Reading a Helical Interface, One Design at a Time

One arginine stands out on this target's surface: it carries a positive charge, yet it is bordered by leucines and a valine, so a binder must satisfy both a charge and a greasy surround. The target is an FCH domain-containing protein from Onchocercidae, and the binder is a 67-residue, three-helix minibinder.

Target sequence: MSKIRSQLNDQLRCLETRTEAQTAILLELNDYYRKKAELDGEYGKQLEKLAKNIMQKHKNERRDAWTLHSTCGLWQQLVDQTKEEAKQKMALADLYAARLTVLITQRADDLQRISRKDYRTRD
Starting binder sequence: MPRDDDEDLAREIKEIVRRLSPESRREAGRSLETIDRFLGRNTGGDFVLLSFLRDIRRDLDRDRRRR

Co-folded model of the target and the binder:
């Protein structure tokens, strides 16, 4: 009885230590995706700003139709491509920050809750 | 495994990914695969074993009271 309880407590300590390390790994992974979301979001924001600056420059300048008409179509195509890229980066940033971090932190919280509950009841 | 809100979260993720461009969808897919590998290596069997051993300890404590 006493020897079996001692062996069981040693096994529980080993598993709790591994569970704490696993939790730390998941929290580091969460921090990575949170930081990646910040970078992707800022990149998308700068792309939006670039597209708006190009649009405003060409909207405010009076340009004659024939040569500028063909080039105006190319500027609009570039603006549209830039806006789409910005939209995609912001969508990825939102996916990482609002969804993937929840997936990760829920698993980390589950591990942490179980480890702390049994640790506190030991002594 | 899954909570009720886990199914809602998975559905939201799928909806977001489906609206991405092909290039962004591939990037999101790589991220999801990486996360799945981290979760698989850092949650599974140790969680189940820890719960099982804690149940055994509770049974041994109960048997001490009964002799």
């Amino acid at each position: 009885m006493s020897k079996i309880r001692s062996q069981l407590n040693d096994q529980l300590r080993c598993l709790e230590t591994r569970t704490e390390a696993q939790t730390a790994i998941l929290l580091e992974l969460n921090d990575y995706y949170r930081k990646k979301a910040e970078l992707d979001g800022e990149y998308g924001k700068q792309l939006e700003k670039l597209a708006k600056n190009i649009m405003q420059k060409h909207k405010n300048e009076r340009r004659d139709a024939w040569t500028l008409h063909s080039t105006c179509g190319l500027w609009q195509q570039l603006v549209d491509q830039t806006k789409e890229e910005a939209k995609q980066k912001m969508a990825l940033a939102d996916l990482y920050a609002a969804r993937l971090t929840v997936l990760i932190t829920q698993r980390a919280d589950d591990l942490q809750r179980i480890s702390r509950k049994d640790y506190r009841t030991r002594d | 495994m899954p909570r009720d809100d886990d199914e809602d979260l998975a559905r939201e993720i799928k909806e977001i990914v489906r609206r991405l461009s092909p290039e962004s969808r591939r990037e999101a897919g790589r991220s999801l695969e990486t996360i799945d590998r981290f979760l698989g290596r850092n949650t599974g069997g140790d969680f189940v074993l820890l719960s099982f051993l804690r149940d055994i300890r509770r049974d041994l404590d109960r048997d001490r009271r009964r002799r």

The arginine is the target's Arg99. In the starting design, binder Glu12 forms a salt bridge with it while Leu9, Ile13 and Ile16 pack around it. Structures and outcomes here are all computed, not measured, and real binding may differ. Every substitution is in the binder, and each design is built on the running best, which at first is the starting design.

Problem: Consider p.Asp5Val + p.Asp6Glu + p.Leu20Asp + p.Asp46Lys. On helix 1, Asp5 lies near target Gln106 and Asp6 forms a salt bridge with Arg107. Leu20, in a loop, sits near Gln88, Ala91 and Leu92. Asp46, on helix 3, pairs with Arg18 and hydrogen-bonds to Gln22. What happens?

Solution: The predicted effect is strongly negative, and the starting design remains the running best. The model finds no dependable placement, so no new contacts can be read. Lys46 would bring positive charge towards Arg18, which may contribute, but the four substitutions are not separated.

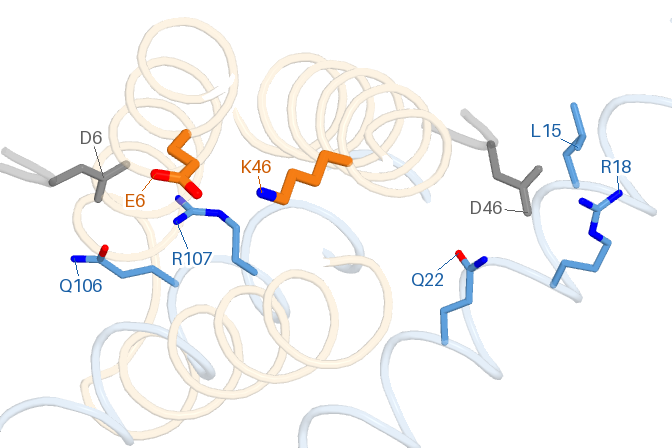
The variant laid onto the earlier design's pose, showing p.Asp6Glu and p.Asp46Lys with old side chains gray, new ones orange, and target residues including Arg18, Gln22 and Arg107 blue. Here and below, any dashes link polar atoms that lie close in one sampled model; only those that persist from model to model count as bonds in the text.

Problem: Now take p.Asp6Trp + p.Phe38Met + p.Leu39Arg + p.Asp61Glu. Asp6 pairs with target Arg107, and Asp61 on helix 3 with Arg5. On helix 2, Phe38 packs against Ile25 and Leu29, and Leu39 against Leu26, Leu103 and Arg107. Can the interface absorb this?

Solution: This combination is predicted to be highly damaging, and the running best is unchanged. Again no reliable pose emerges. Arg39 would place a positive charge near Arg107, a plausible source of repulsion.

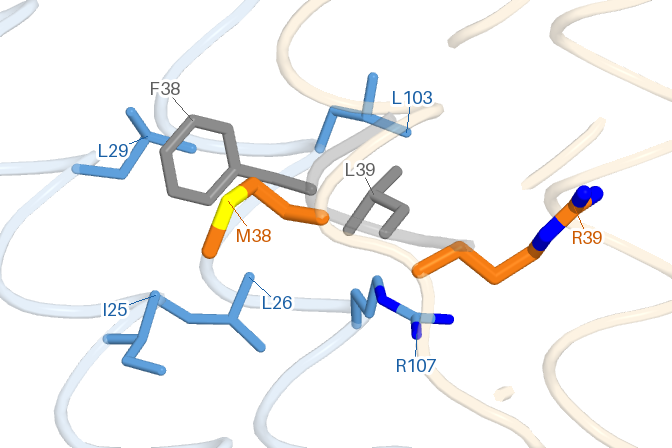
Close-up of p.Phe38Met and p.Leu39Arg near target Ile25, Leu26, Leu29, Leu103 and Arg107.

Problem: The next design is p.Ile13Leu + p.Ala28Glu + p.Phe47Leu + p.Leu60Phe. Ile13 packs on target Leu95 and Arg99; Ala28, on helix 2, lies near Leu92, Leu95 and Tyr96; Phe47, on helix 3, covers Ile114; Leu60 is near Ile4 and Leu8. Does adding a charge at position 28 help?

Solution: The predicted effect is negative, and by a large margin, so nothing is carried forward. Yet Glu28 gains salt bridges with Lys36 and Lys89 and a hydrogen bond to Tyr96, Leu47 packs on Leu111 and Ile114, and Phe60 on Arg5. Glu28 also sits near the like-charged Asp40, but the contacts do not explain so large a drop.

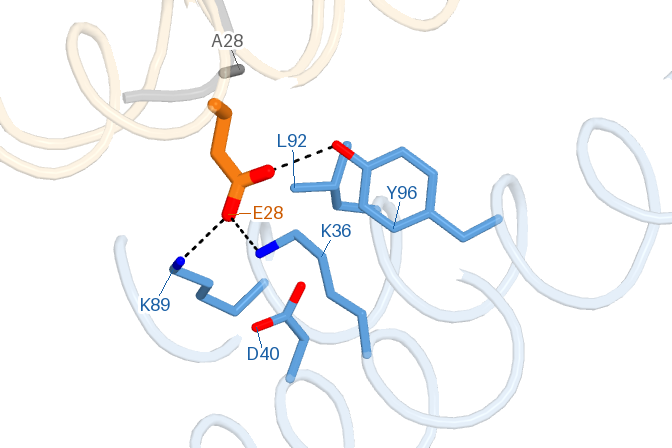
The old binder laid onto the new pose, showing p.Ala28Glu near target Lys36, Asp40, Lys89, Leu92 and Tyr96.

Problem: What of p.Leu9Asn + p.Ser21Gln + p.Leu32Met + p.Arg58Thr? Leu9 packs on target Arg99, Val102 and Leu103. Ser21, in a loop, contacts Gln88 through packing and both backbone and side-chain hydrogen bonds. Leu32 packs on Leu100, and Arg58 sits near the like-charged Lys117.

Solution: The design is predicted to be severely damaging, leaving the running best in place. No trustworthy pose is available. Polar Asn9 is probably a poor match for Val102 and Leu103, though its share of the loss is unknown.

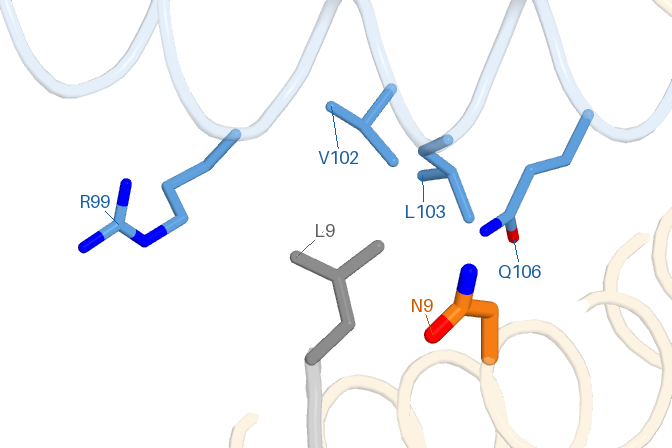
The variant laid onto the earlier design's pose, showing p.Leu9Asn near target Arg99, Val102, Leu103 and Gln106.

Problem: Consider trimming with p.Leu39Ala + p.Phe47Leu + p.Leu50Ile + p.Leu60Asp. Leu39 packs on target Leu26, Leu103 and Arg107; Phe47 on Ile114; Leu50, on helix 3, on Leu15 and Ile114. Leu60 is near Ile4 and Leu8. How much is lost?

Solution: Very little: the set is predicted to be tolerated, with an outcome about level, and the running best stays. Ala39 keeps only Arg107, while the other three new residues hold no steady contact. Binder Asp46 switches its salt bridge from Arg18 to Arg107, which may partly compensate.

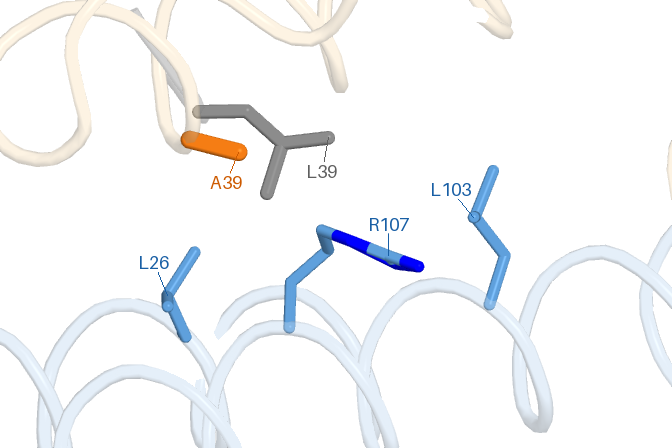
Close-up of p.Leu39Ala near target Leu26, Leu103 and Arg107.

Problem: Next comes p.Arg3Leu + p.Ile16Val + p.Leu53Pro + p.Arg57Lys. Arg3, in a loop, pairs with target Asp110 but lies near the like-charged Arg107 and Arg113. Ile16 packs on Leu95 and Arg99. On helix 3, Leu53 packs on Leu8 and Leu12, as does Arg57, which also hydrogen-bonds to Asn9. Is this too much to give up?

Solution: The predicted effect is roughly neutral, so the running best is kept. The pose shifts; Val16 retains both old contacts, Pro53 only grazes Leu103, and Leu3 and Lys57 touch nothing steadily. The contacts do not show why these losses are tolerated.

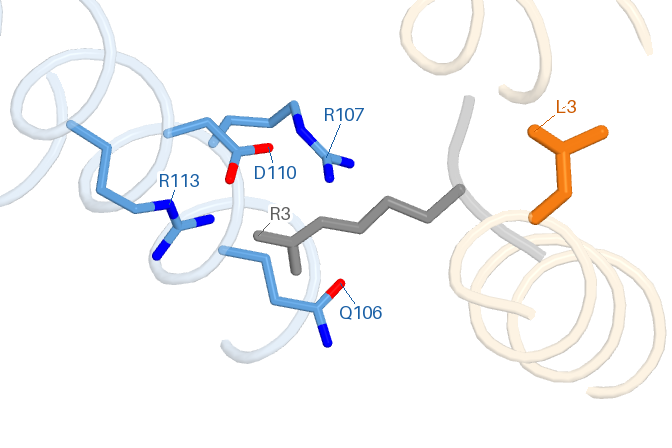
Close-up of p.Arg3Leu near target Gln106, Arg107, Asp110 and Arg113.

Problem: Now p.Glu12Tyr + p.Ile16Val + p.Ile56Ser + p.Arg64Glu. Glu12 is the salt-bridge partner of target Arg99, Ile16 packs on Leu95 and Arg99, Ile56 lies near Leu8, and Arg64 faces the like-charged Arg5. Can an aromatic ring replace the acid?

Solution: The design is predicted to be damaging and is not carried forward. Tyr12 packs on Ala98, Val16 keeps Leu95, Ser56 stays near Leu8, and Glu64 gains a salt bridge with Arg5. Losing the negative charge beside Arg99 may outweigh that gain.

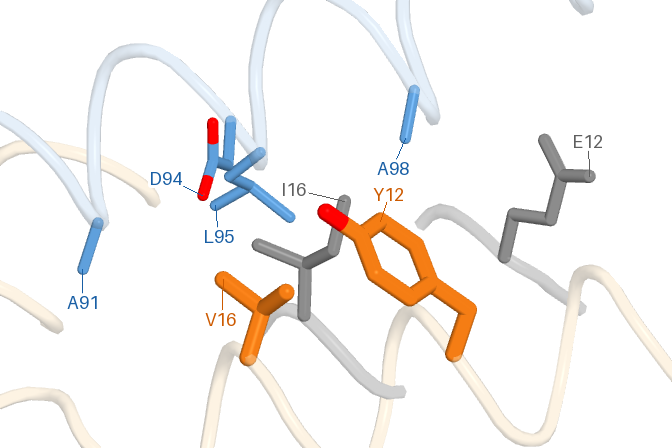
The old binder laid onto the new pose, showing p.Glu12Tyr and p.Ile16Val near target Ala91, Asp94, Leu95 and Ala98.

Problem: Some substitutions look conservative: p.Leu9Ile + p.Glu27Asp + p.Phe38Tyr + p.Arg57Glu. Leu9 packs on target Arg99, Val102 and Leu103. Glu27, on helix 2, bridges to Lys36 and Lys89, with Asp40 nearby. Phe38 packs on Ile25 and Leu29, and Arg57 on Leu8 and Leu12, with a hydrogen bond to Asn9. Are they mild?

Solution: Far from it; the predicted effect is strongly negative, and the running best does not change. Ile9 has only marginal contact with Arg99 and Val102. Asp27 hydrogen-bonds to Tyr96 and packs on Leu92, but both salt bridges are gone, perhaps because its side chain is shorter. Tyr38 packs on Ile25 and Leu26, and Glu57 on Leu12.

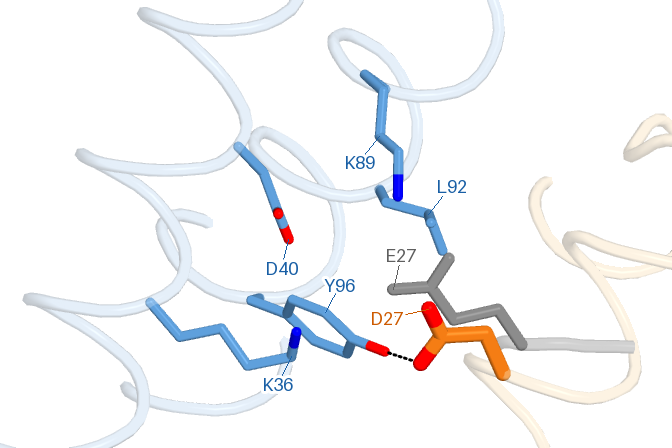
Close-up of p.Glu27Asp near target Lys36, Asp40, Lys89, Leu92 and Tyr96.

Problem: Try p.Leu9Met + p.Leu20Met + p.Leu32Ile + p.Asn42Ile. Leu9 packs on target Arg99, Val102 and Leu103; Leu20 lies near Gln88, Ala91 and Leu92; Leu32 packs on Leu100; and Asn42, in a loop, packs on Gln22, Ile25 and Leu26. Which way does this go?

Solution: The set is predicted to be advantageous, a clear gain, and all four substitutions enter the new running best. Met9 keeps Arg99 and Val102, and Ile32 keeps Leu100. Met20 now packs on Ala91, Leu92 and Leu95, while Ile42 holds its contacts and adds a backbone hydrogen bond to Gln22. Apolar side chains meeting apolar residues may explain part of the gain.

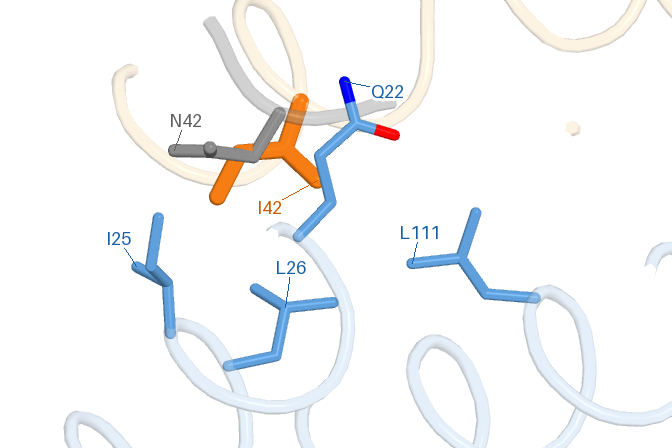
Close-up of p.Asn42Ile near target Gln22, Ile25, Leu26 and Leu111.

Problem: From this new base, take p.Ser24Glu + p.Ala28Trp + p.Leu49Ile + p.Arg65Trp. Ser24, on helix 2, packs on and hydrogen-bonds to target Gln88. Ala28 is near Leu92 and Leu95, Leu49 packs on Leu15, and Arg65 has no steady contact. Do bigger side chains buy more?

Solution: The predicted effect is negative, so the running best stands. Glu24 does gain a salt bridge with Lys89, and Trp28 packs on Leu92, Leu95, Tyr96 and Leu100. But the pose shifts, Ile49 moves to Arg107, and Trp65 touches nothing steadily. The bulk of Trp28 may force some of that shift.

Problem: Consider p.Met1Leu + p.Phe38His + p.Asp46Ala + p.Arg64Lys. Met1 packs on target Asp110, Phe38 on Ile25 and Leu29. Asp46 pairs with Arg18 and hydrogen-bonds to Gln22, and Arg64 lies near the like-charged Arg5. What remains?

Solution: This is predicted to be highly damaging, and the running best is retained. His38 has no steady contact; Ala46 is merely near Thr19, Gln22 and Leu111; Leu1 and Lys64 lie close to Asp110 and Arg5. Ala46 cannot pair with Arg18, a likely but unisolated part of the loss.

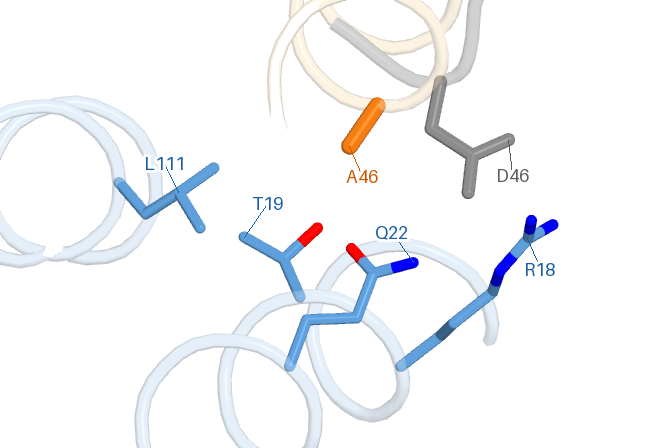
Close-up of p.Asp46Ala near target Arg18, Thr19, Gln22 and Leu111.

Problem: Next is p.Arg3Lys + p.Ala28His + p.Phe47Gln + p.Arg57Asp. Arg3 packs on target Gln106 and Arg107 and pairs with Asp110, with Arg107 and Arg113 as like-charged neighbors. Ala28 is near Leu92 and Leu95, Phe47 packs on Leu111 and Ile114, and Arg57 packs on Leu12 and hydrogen-bonds to Asn9. Does the binder keep its grip?

Solution: By prediction it does not: the effect is strongly negative, with no pose firm enough to interpret. The running best is unchanged. Polar Gln47 may suit Leu111 and Ile114 less well than an aromatic ring.

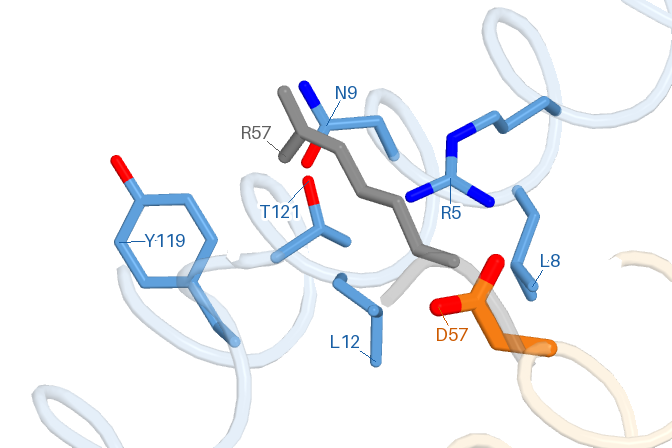
Close-up of p.Arg57Asp near target Arg5, Leu8, Asn9, Leu12, Tyr119 and Thr121.

Problem: Take p.Ile16Glu + p.Ile35Met + p.Arg54Glu + p.Arg64Ala. Ile16 packs on target Leu95 and Arg99, and Ile35, on helix 2, on Tyr33, Leu100 and Ile104. Arg54, on helix 3, pairs with Glu16 and Asp118, hydrogen-bonds to the backbone of Ile114 and Ser115, and packs on Leu12, Ser115, Asp118 and Tyr119. Arg64 is near Arg5. Is Arg54 indispensable?

Solution: Apparently not, since the design is predicted to be tolerated, at about the same level; the running best stays. Glu54 and Ala64 make no steady contact, and Met35 packs on Leu100, Leu103 and Ile104. Glu16 forms a salt bridge with Arg99, which may offset some of the loss.

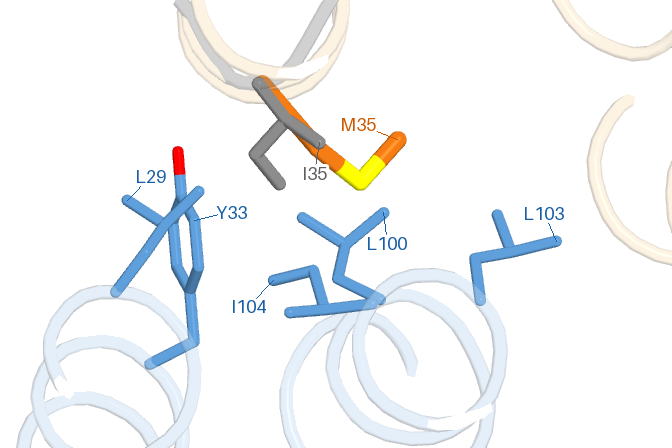
Close-up of p.Ile35Met near target Leu29, Tyr33, Leu100, Leu103 and Ile104.

Problem: Now p.Glu12Arg + p.Phe38Trp + p.Phe47Arg + p.Asp61Phe. Glu12 pairs with target Arg99 and Asp61 with Arg5; Phe38 packs on Ile25 and Leu29, and Phe47 on Leu111 and Ile114. Can new hydrogen bonds pay for lost charge pairs?

Solution: The predicted effect is negative and large, so none of this is kept. Arg47 does hydrogen-bond to Thr23, Ser115 and the backbone of Thr19, and packs on Thr19 and Leu111. Trp38 keeps Leu29, and Phe61 packs on Arg5. However, the pose shifts and Arg12 finds no steady partner, plausibly because it shares Arg99's charge.

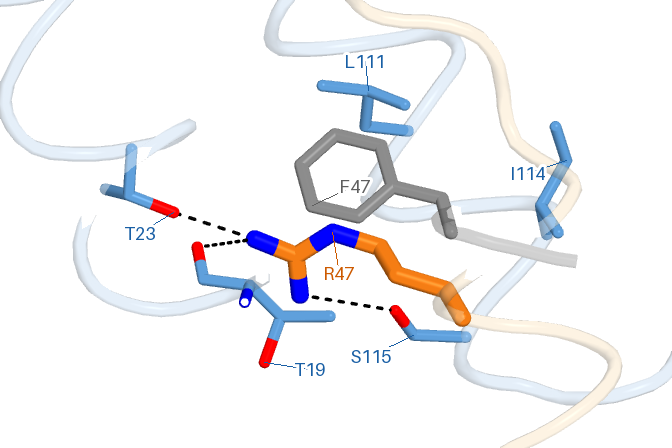
The old binder laid onto the new pose, showing p.Phe47Arg near target Thr19, Thr23, Leu111, Ile114 and Ser115.

Problem: What about p.Ser21Met + p.Ile42Tyr + p.Phe47Trp + p.Leu50Arg? Ser21 packs on target Gln88 and hydrogen-bonds to it through backbone and side chain. Ile42 packs on Gln22, Ile25 and Leu26, with a backbone hydrogen bond to Gln22. Phe47 packs on Leu111 and Ile114, and Leu50 on Leu15.

Solution: The combination is predicted to be severely damaging, and the running best holds. The model offers no dependable pose. Charged Arg50 is likely a poor partner for Leu15, but blame cannot be assigned among the four.

Problem: Consider p.Arg3Ile + p.Ile13Ala + p.Phe38Tyr + p.Leu53Lys. Arg3 pairs with target Asp110 and packs on Gln106 and Arg107, near the like charges of Arg107 and Arg113. Ile13 packs on Leu95, Arg99 and Leu100, Phe38 on Ile25 and Leu29, and Leu53 on Leu12. Will the pose hold?

Solution: It shifts, and the predicted effect is strongly negative; the running best is untouched. Tyr38 keeps its contacts and Lys53 packs on Leu12 and Leu15, but Ile3 has no steady contact and Ala13 is only near Leu95 and Arg99. Binder Asp6 and Glu12 also lose their salt bridges. The smaller Ala13 may leave apolar surface uncovered.

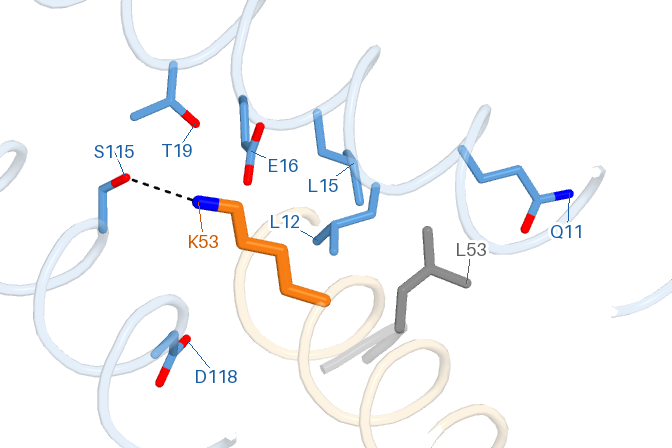
Close-up of p.Leu53Lys near target Gln11, Leu12, Leu15, Glu16, Thr19, Ser115 and Asp118.

Problem: Try p.Ile16Leu + p.Ser21Asn + p.Arg54Leu + p.Arg57Ile. Ile16 packs on target Leu95 and Arg99, and Ser21 packs on and hydrogen-bonds to Gln88. Arg54 has its salt bridges to Glu16 and Asp118, its hydrogen bonds to the backbone of Ile114 and Ser115, and its packing on Leu12, Ser115, Asp118 and Tyr119. Arg57 packs on Leu12 and hydrogen-bonds to Asn9. What does losing two arginines cost?

Solution: Little, by prediction: the outcome is nearly level, and the running best remains. Leu16 keeps Leu95, and Asn21 keeps its packing and backbone hydrogen bond to Gln88. Leu54 and Ile57 have no steady contact, and the pose shifts. The contacts alone do not account for this tolerance.

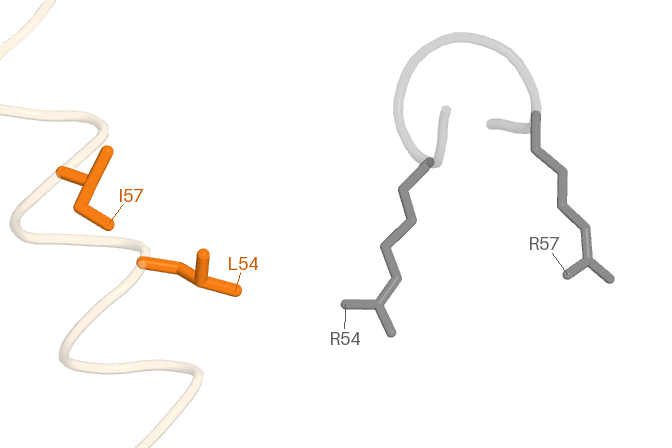
The old binder laid onto the new pose, showing p.Arg54Leu and p.Arg57Ile, with no target residue close enough to be drawn.

Problem: Next, p.Ser21Asn + p.Ile35Val + p.Thr43Ser + p.Phe47Tyr. Ser21 packs on and hydrogen-bonds to target Gln88; Ile35 packs on Tyr33, Leu100 and Ile104; Thr43, in a loop, packs on Leu111; and Phe47 packs on Leu111 and Ile114. Do such small substitutions matter?

Solution: They are predicted to be advantageous together, a clear gain, and all four join the new running best. Asn21 keeps its packing and backbone hydrogen bond, Val35 keeps all its contacts, and Ser43 gains a backbone hydrogen bond to Gln22. Tyr47 hydrogen-bonds to Thr23 and to the backbone of Thr19 and Thr23, while packing on Thr19, Gln22, Leu111, Ile114 and Ser115. An aromatic ring with an added hydroxyl plausibly suits this mixed surface.

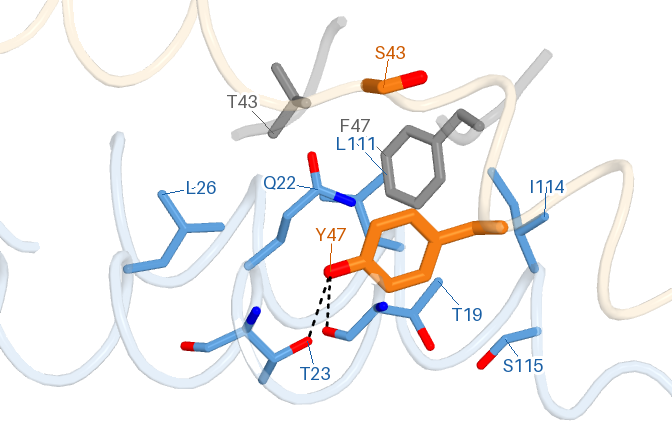
Close-up of p.Thr43Ser and p.Phe47Tyr near target Thr19, Gln22, Thr23, Leu26, Leu111, Ile114 and Ser115.

Problem: Finally for this base, p.Arg19Gln + p.Met20Trp + p.Val35Leu + p.Leu60Met. Arg19 lies near target Gln88; Met20 packs on Ala91, Leu92 and Leu95; Val35 on Tyr33, Leu100 and Ile104; and Leu60 is near Arg5 and Leu8. Is there room for more bulk?

Solution: The predicted effect is negative, and the running best is kept. Trp20 holds the same three contacts and Met60 packs on Arg5, but Leu35 loses Tyr33 and Gln19 has no steady contact. Binder Met9 and Glu12 also stop packing on Arg99. The contacts do not single out one cause.

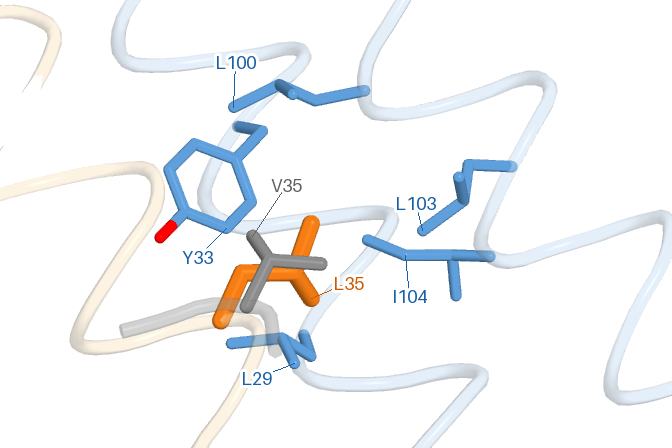
Close-up of p.Val35Leu near target Leu29, Tyr33, Leu100, Leu103 and Ile104.

The overall best by prediction is therefore the design that introduced Tyr47, which also carries Met9, Met20, Asn21, Ile32, Val35, Ile42 and Ser43.

Final binder sequence: MPRDDDEDMAREIKEIVRRMNPESRREAGRSIETVDRFLGRISGGDYVLLSFLRDIRRDLDRDRRRR

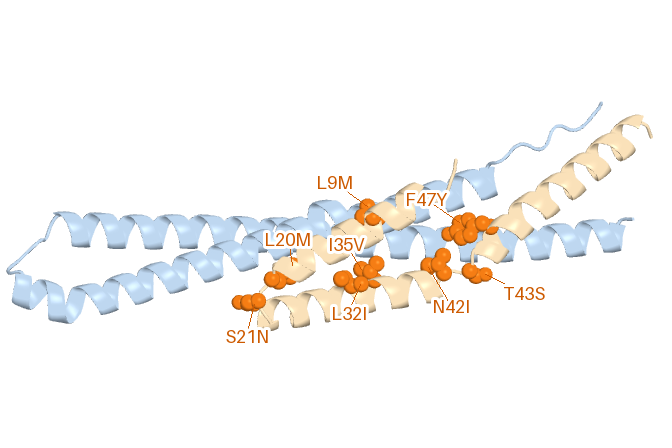
The whole final complex, with the target pale blue, the binder pale orange, and the side chains that differ from the start shown as orange spheres.

What does this target want from a binder? Around Arg99, the predictions favor an acid at position 12 with apolar side chains at 9 and 13; both replacements of Glu12 came in losing designs. Position 16 is more forgiving. Along helix 2, they favor a medium-sized apolar residue at 35, Phe38 against Ile25 and Leu29, Glu27 near Lys36, and small Ala28, since every larger residue tried there came in a losing design. In the loops, Met20 suits the patch of Ala91, Leu92 and Leu95, Asn21 keeps the backbone link to Gln88, and Ile42 fits beside Gln22 and Leu26.

On helix 3, Tyr47 serves the mixed surface of Thr19, Thr23, Leu111 and Ile114, and Asp46 answers Arg18, though designs that lost that salt bridge were sometimes tolerated. Arg54 and Arg57 look replaceable in some combinations. What the predictions advise against is positive charge facing Arg18, Arg99 or Arg107, polar side chains at position 9, and added bulk at 28. Because substitutions were always made in fours, each of these lessons is a lead to test singly, not a settled rule.